The target is a PRC-barrel domain protein from Clostridia, possibly one domain of a longer chain: MYRLKDFLSKKVMYSNGKKVGTVTDLAVNFSERKIKGFAIRSTNIFGKKSKIALIEDVIYFDDDLIVDKVRDIRYLTFSSVKGMEVIDLQGNIIGIVEDLLFDGDFNMKGMIISPGILRKIKVGKGVLLINDIIIGDGNVLYYGKNNIRFSILRHSISGGHYYE

The starting design is an 85-residue minibinder: ENITYTLIKDDGKLTVYDTLGNTYRIEEDDEKKEFSVYDEDGELLLILTEDGPTYESETYINPVLAKYLLILQQYYMKHDDFFDF

Computed backbone of the complex, before any changes:
Amino acid sequence: MYRLKDFLSKKVMYSNGKKVGTVTDLAVNFSERKIKGFAIRSTNIFGKKSKIALIEDVIYFDDDLIVDKVRDIRYLTFSSVKGMEVIDLQGNIIGIVEDLLFDGDFNMKGMIISPGILRKIKVGKGVLLINDIIIGDGNVLYYGKNNIRFSILRHSISGGHYYE
Amino acid sequence: ENITYTLIKDDGKLTVYDTLGNTYRIEEDDEKKEFSVYDEDGELLLILTEDGPTYESETYINPVLAKYLLILQQYYMKHDDFFDF
């Protein structure tokens, strides 16, 4: 299981060792629930557009992302969704989009949400199942009935309080 | 009604609470890379590995909770900081 944070700032290289740039984003298709590729900031500074390495153009990845080509195409990026408010069916804001979970076959599995500025909600980050969301215009709709939130109990190193 | 599952790690112990009052205890085995999921009566419900479940009790467990726990186990295989929020 991966997230965008695992790929951010990875070096992108051709198989001959020639540097292409660094990973800056995911190219995404939410209707298919797939990661379609990586957005790359090129070392060639004359274009400010992100280049795209489609999944089919990736040879392999470890510390570096090895590709056979990059494309000058437009694609929906995860950064266009990151920071959106997540709204439930009652209209309550339940969090802010932070990250995306996907497997080794690049299938989306879940969305990580944070409480963001809503510090009154003393819950950890949440994980929403990808099948229970719709990406709207400026917000994310969550219509699932079940979710897991990570609540980290602050260890009382300095004699703090536990929250319920 | 909506069910919220809350995962808490306290003193190395993993516990899941739901909004219906159920409690689940998770034992992690870092060497075997396994999650063992118990109910509050101590009955083993699931053993989850990187290849999926290797044990499933005849006792009902919500399949949505099982999906969340499998995602967490598979993430934990790659990361030891999922709870470092």

The site has two adjoining parts. The target's stretch from Lys145 to Ser151 offers an exposed strand edge, which pairs with the binder's first strand. Beside it lies a largely hydrophobic surface, including the target's Leu101, Ile112, Val127, Leu129, Ile148 and Phe150, bordered by its N-terminal residues. The binder covers this surface with its helix and C-terminal tail.

All structures and outcomes here are computed predictions, and none is an experimental measurement. Each mutant is built on the best design so far, called the template.

## Mutant 1: I8T/F85L

The binder's Ile8, in the first strand, rests on the target's Leu153. Phe85, its last residue, lies against the target's Lys125, Phe150 and Ile152.

For the I8T/F85L mutant, the predicted strength of binding grows, and it becomes the template. Thr8 keeps Leu153 and adds the target's Ser151, while Leu85 retains only Phe150. A small polar side chain may suit the neighboring serine, or leucine may seat the tail more easily.

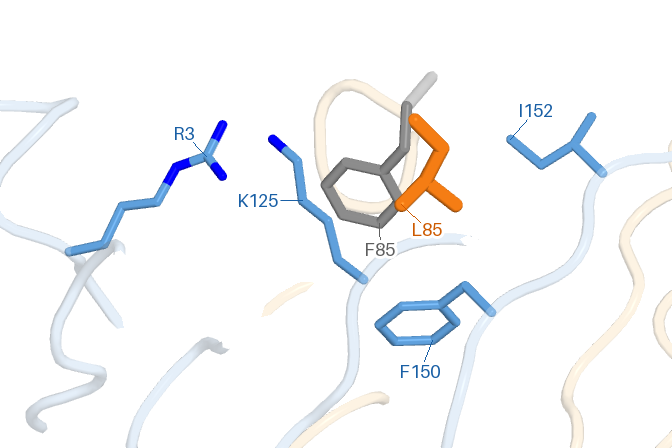
F85L beside the target's Arg3, Lys125, Phe150 and Ile152, with the old side chain gray, the new one orange and target residues blue. In every panel, a dashed line is a polar contact in that particular model; the text goes by what most predictions agree on, which may be fewer bonds.

## Mutant 2: I3E/Y68W

The binder's Ile3 pairs through its backbone with the target's Lys145 and Asn147. Tyr68, on the helix, nestles among target residues Val127 to Leu129 and Asn146 to Ile148, hydrogen bonding to backbone on both sides.

Modelling places I3E/Y68W far below the template, with no reliable bound structure. Tryptophan is bulkier and lacks the hydroxyl, so it may not fit this niche. Glutamate could also weaken the strand.

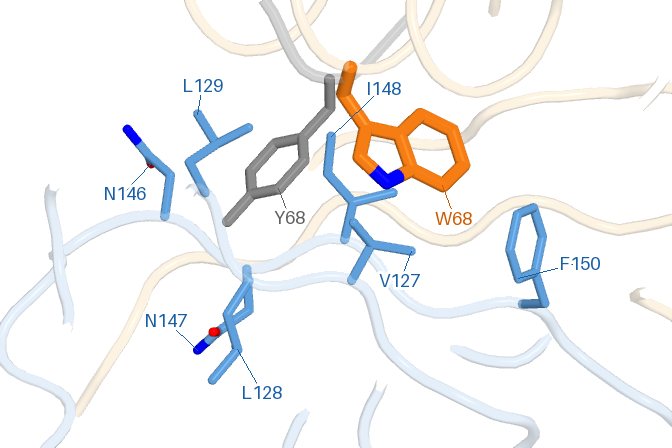
Y68W among the target's Val127 to Leu129, Asn146 to Ile148 and Phe150.

## Mutant 3: T6I/Y17K

The binder's Thr6 only grazes the target's Arg149 and Ser151. Tyr17, in the second strand, makes no lasting target contact.

Introduced into the binder, T6I/Y17K improves the predicted affinity, and both mutations are carried forward. Ile6 settles against Ser151, while Lys17 stays off the target. The binder's Thr4 gains a hydrogen bond to the target's Asn147, and its Tyr75 loses one to the target's Arg3. Isoleucine favors strand structure and may steady the paired edge, though Lys17 could contribute indirectly.

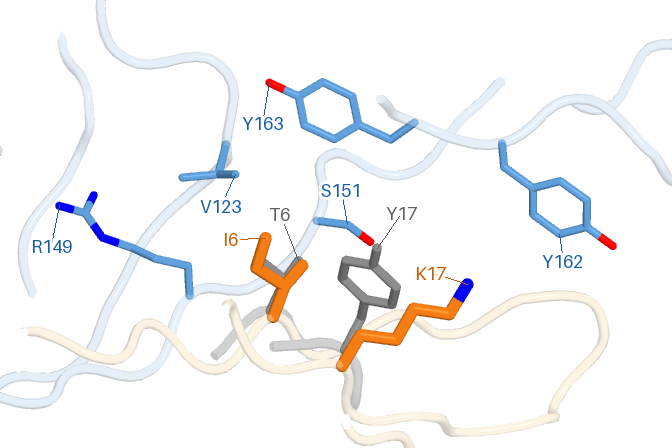
T6I and Y17K, with the target's Val123, Arg149, Ser151, Tyr162 and Tyr163.

## Mutant 4: E1M/L14F

The binder's Glu1 just brushes the target's Lys145, and Leu14, in the second strand, lies off the interface.

For E1M/L14F, computed binding strength shrinks sharply, and the template stays. Neither new residue gains a contact. Elsewhere, the binder's Gln74 loses its backbone bond to the target's Met1, while its Tyr75 and Asp84 gain bonds to the target's Arg3. These shifts do not explain so large a drop.

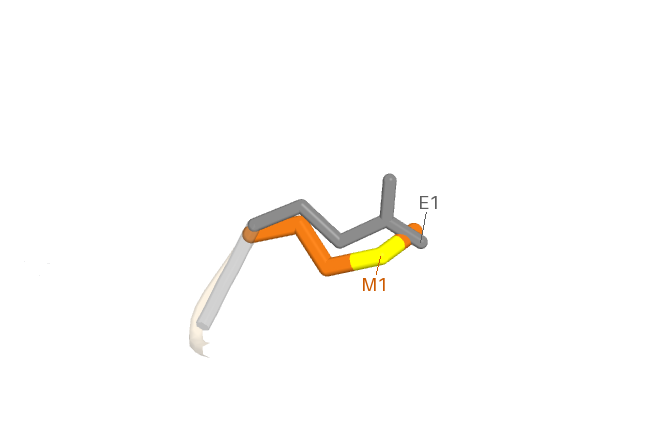
E1M, with no target residue near enough to be drawn.

## Mutant 5: T4Y/F83M

The binder's Thr4 hydrogen bonds to the target's Asn147. In the tail, Phe83 leans on the target's Phe150 and Leu153.

The prediction puts T4Y/F83M well beneath the template. Tyr4 still touches Asn147 but loses the bond, and Met83 keeps only Phe150. Tyrosine probably holds its hydroxyl too far out, and flexible methionine may cover the hydrophobic surface less well than a ring.

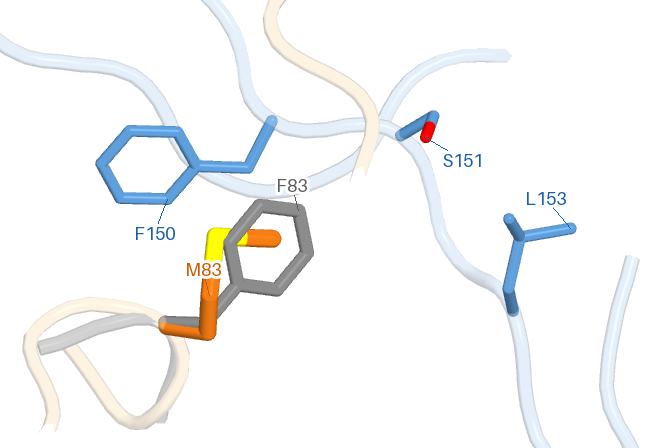
F83M near the target's Phe150, Ser151 and Leu153.

## Mutant 6: L72A/D84F

The binder's Leu72, on the helix, presses against the target's Phe150. Asp84, in the tail, hardly reaches the target's Arg3.

With L72A/D84F, the expected affinity is severely compromised, and no dependable complex emerges. Alanine probably leaves a cavity beside Phe150, while Phe84 removes a negative charge near an arginine. Either could be responsible.

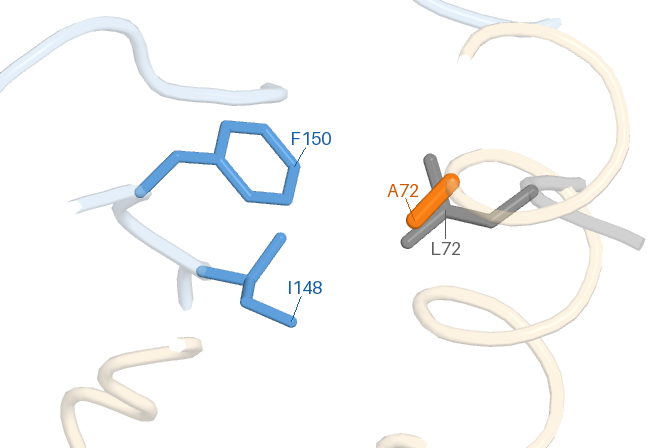
L72A beside the target's Ile148 and Phe150.

## Mutant 7: L7M/F82K

The binder's Leu7 pairs through its backbone with the target's Arg149 and Ser151. Its side chain touches the target's Phe150, as does Phe82 in the tail.

For L7M/F82K, the modelled strength of binding falls. Met7 keeps the pairing and Phe150, and adds the target's Ile148, but gives up an additional bond to Ser151. Lys82 has no stable contact, plausibly because a charged side chain is a poor cover for an aromatic ring.

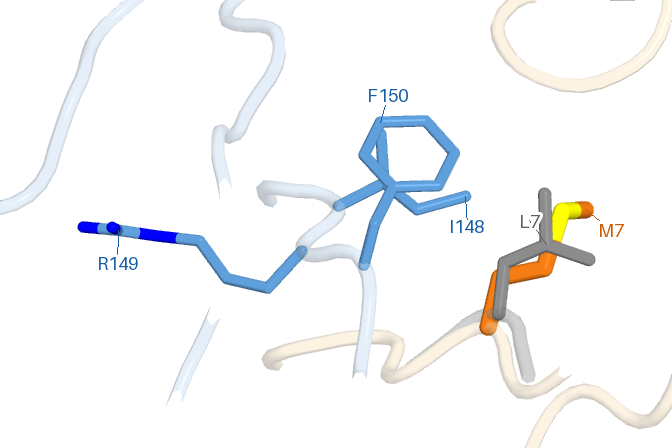
L7M against the target's Ile148, Arg149 and Phe150.

## Mutant 8: N62E/Y68I

The binder's Asn62, in a loop before the helix, skims the target's Asn146. In this template, Tyr68 hydrogen bonds to the target's Tyr142 and to the backbone of Leu129 and Asn146.

Modelling ranks N62E/Y68I far below the template. Glu62 is out of contact, and Ile68 reaches only the target's Val127 and Leu129, without hydrogen bonds. The binder's Ile3 and Thr4 also lose bonds to the target's strand, suggesting that tyrosine helps hold that edge in place.

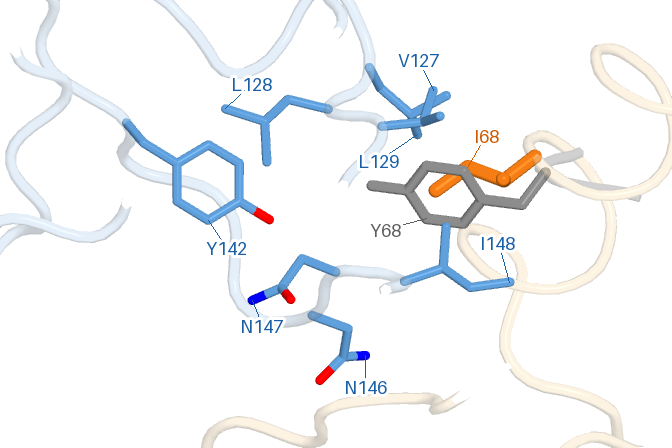
Y68I among the target's Val127 to Leu129, Tyr142 and Asn146 to Ile148.

## Mutant 9: N2Y/Q74L

The binder's Asn2 lies against the target's Lys145. Gln74, on the helix, touches the target's Met1 and shares a backbone hydrogen bond with it.

Introducing N2Y/Q74L lowers the predicted affinity. Leu74 keeps both interactions, and Tyr2 spreads onto the target's Asn146 and Asn147, bonding to the latter. However, the binder's Tyr5 leaves Asn146, and its Tyr68 trades a bond to the target's Leu129 for another to Asn146. The added ring may disturb its neighbors more than it helps.

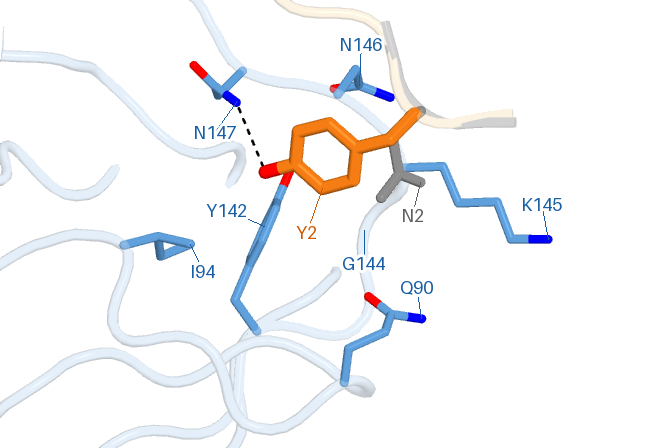
N2Y near the target's Gln90, Ile94, Tyr142 and Gly144 to Asn147.

## Mutant 10: F82Y/D84E

In the binder's tail, Phe82 sits on the target's Phe150, and Asp84 is at the fringe of the target's Arg3.

For F82Y/D84E, predicted binding weakens. Tyr82 now scarcely meets Phe150, and Glu84 has no persistent contact. Both changes are conservative, but a hydroxyl may be unwelcome on this nonpolar patch.

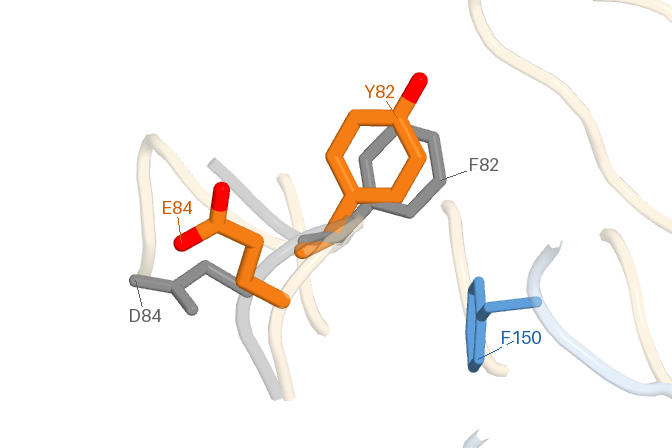
F82Y and D84E, with the target's Phe150.

## Mutant 11: I3L/Y68F

The binder's Ile3 makes backbone bonds to the target's Lys145, Asn146 and Asn147. Tyr68 combines ring packing with bonds to the target's Leu129, Tyr142 and Asn146.

The computed ranking places I3L/Y68F below the template. Leu3 keeps the strand pairing but loses the Asn146 bond. Phe68 retains much of the packing and none of the hydrogen bonds. With the tryptophan and isoleucine mutants, this suggests the niche prefers both tyrosine's shape and its hydroxyl, although each carries a second mutation.

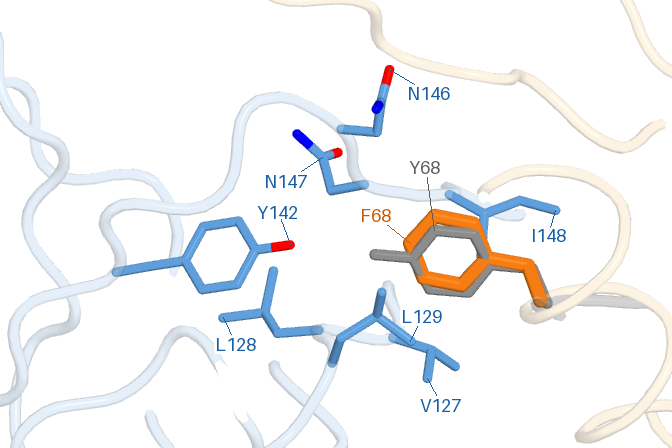
Y68F among the target's Val127 to Leu129, Tyr142 and Asn146 to Ile148.

## Mutant 12: Y75W/F82I

The binder's Tyr75, on the helix, contacts the target's Met1, Arg3 and Leu101. Phe82 rests against the target's Phe150.

Y75W/F82I greatly reduces the expected affinity. Ile82 still touches Phe150. Trp75 reaches the target's Ile112, Val127 and Phe150 but leaves Met1, to which the binder's Gln74 also loses its bond. Despite a new salt bridge from the binder's Asp81 to Arg3, the larger ring may seat the helix less well.

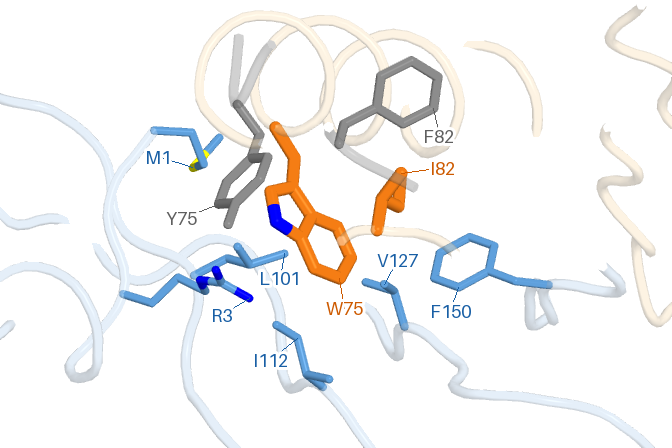
Y75W and F82I, with the target's Met1, Arg3, Leu101, Ile112, Val127 and Phe150.

## Mutant 13: E1A/Q74E

The binder's Glu1 lightly touches the target's Lys145, while Gln74 contacts the target's Met1 and bonds to its backbone.

For E1A/Q74E, the predicted strength of binding persists at about the same level, and the template is kept. Ala1 still grazes Lys145, and Glu74 stays against Met1 without the backbone bond. That bond therefore seems dispensable, at least here.

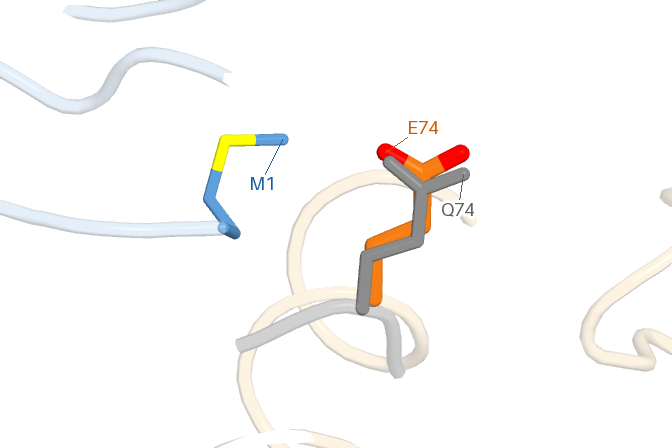
Q74E beside the target's Met1.

## Mutant 14: I71L/L85F

The binder's Ile71, on the helix, touches the target's Met1 and Lys109. Leu85 now lies on the target's Ile112 and Phe150, with a backbone bond to Lys125.

Modelling sets I71L/L85F below the template. Leu71 exchanges Met1 for the target's Leu101 and Val127, and the binder's Gln74 loses its Met1 bond. Phe85 keeps leucine's contacts and adds Val127, so the two new side chains may crowd each other. Leucine at 85 is on the better side of both comparisons, though never changed alone.

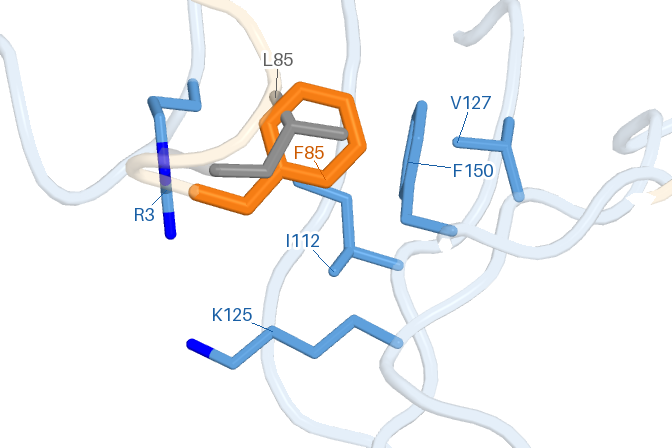
L85F near the target's Arg3, Ile112, Lys125, Val127 and Phe150.

## Mutant 15: T8N/Y75V

The binder's Thr8 hydrogen bonds to the target's Ser151, and Tyr75 spans the target's Met1, Arg3 and Leu101.

With T8N/Y75V, the computed affinity is badly compromised. Asn8 preserves threonine's contacts, but Val75 no longer reaches Arg3, and the binder's Tyr68 loses its bonds to the target's Leu129 and Tyr142. Valine is short and poorly suited to helices, so position 75 is the likelier cause.

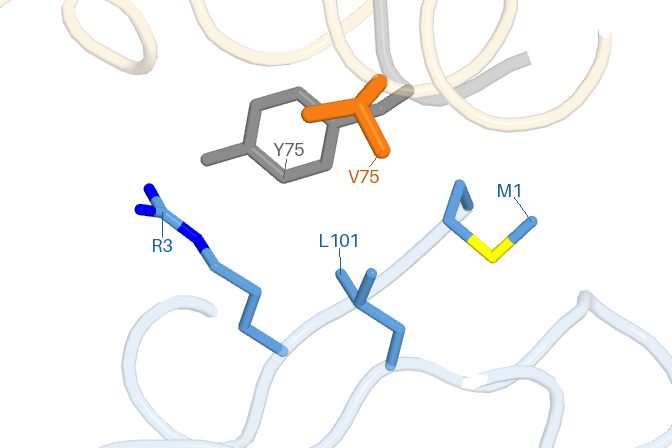
Y75V with the target's Met1, Arg3 and Leu101.

## Mutant 16: K17S/L46G

The binder's Lys17 and Leu46 lie in its second and fifth strands, and neither has a regular contact with the target.

For K17S/L46G, predicted binding strengthens, and this mutant becomes the template. Both new residues remain off the interface. The binder's Tyr68 gains a bond to the target's Asn146 while letting go of Val127 and its Leu129 bond. The contacts do not account for the gain, which may arise within the binder's own fold.

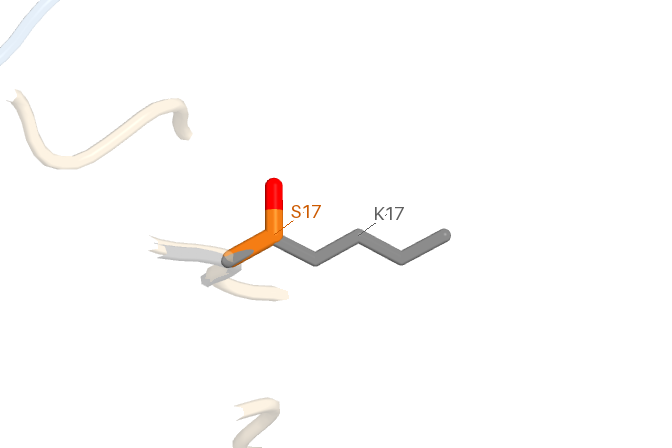
K17S, with no target residue close enough to appear.

## Mutant 17: Y5E/K67T

The binder's Tyr5 pairs through its backbone with the target's Asn147 and Arg149, laying its ring on Ile148. Lys67, on the helix, only skirts the target's Leu129.

The prediction leaves Y5E/K67T far below the template, without a credible bound arrangement. Glutamate probably sets a charge against hydrophobic Ile148 and loosens the strand pairing, though threonine may also weaken the helix.

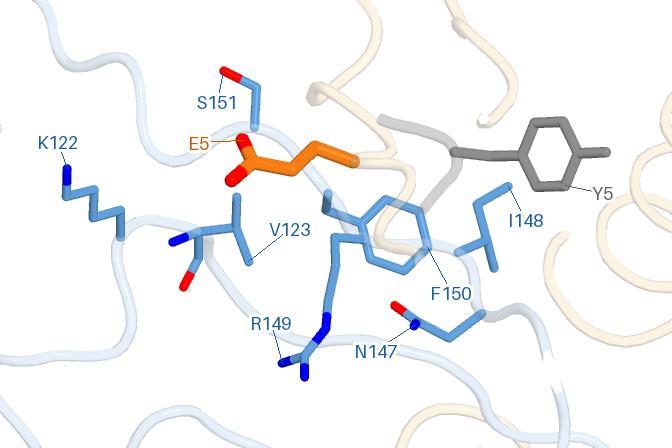
Y5E, laid onto the template's pose, with the target's Lys122, Val123 and Asn147 to Ser151.

## What this target wants

The best design is mutant 16, which carries T6I/I8T/Y17S/L46G/F85L relative to the start: ENITYILTKDDGKLTVSDTLGNTYRIEEDDEKKEFSVYDEDGELLGILTEDGPTYESETYINPVLAKYLLILQQYYMKHDDFFDL

Its interface is modelled with confidence, and its predicted binding is far better than the starting design's.

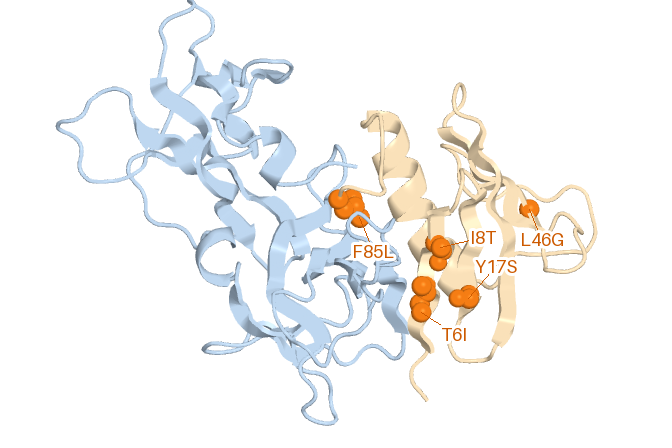
The final complex, with the target pale blue, the binder pale orange and the side chains that differ from the start as orange spheres.

Since mutations come in pairs, preferences at single positions are inferences. The predictions favor a binder strand whose positions 3, 5 and 7 pair with the target's edge from Lys145 to Ser151. Along it, they favor a short hydrogen-bonding side chain at 4, an aromatic ring at 5 over the target's Ile148, isoleucine at 6 and threonine at 8.

On the binder's helix, they favor tyrosine at 68, where it can both pack and hydrogen bond, and isoleucine at 71 and tyrosine at 75, facing the target's N-terminus. The target's Phe150 is best surrounded by nonpolar binder residues: leucines at 7, 72 and 85, and phenylalanines at 82 and 83, although Phe82 has no steady contact in the final model.

The predictions argue against charges or hydroxyls on the hydrophobic patch, shrinking Leu72, and making either helix tyrosine larger or smaller. They also caution against simply adding contacts, since several mutants touch more of the target yet rank lower.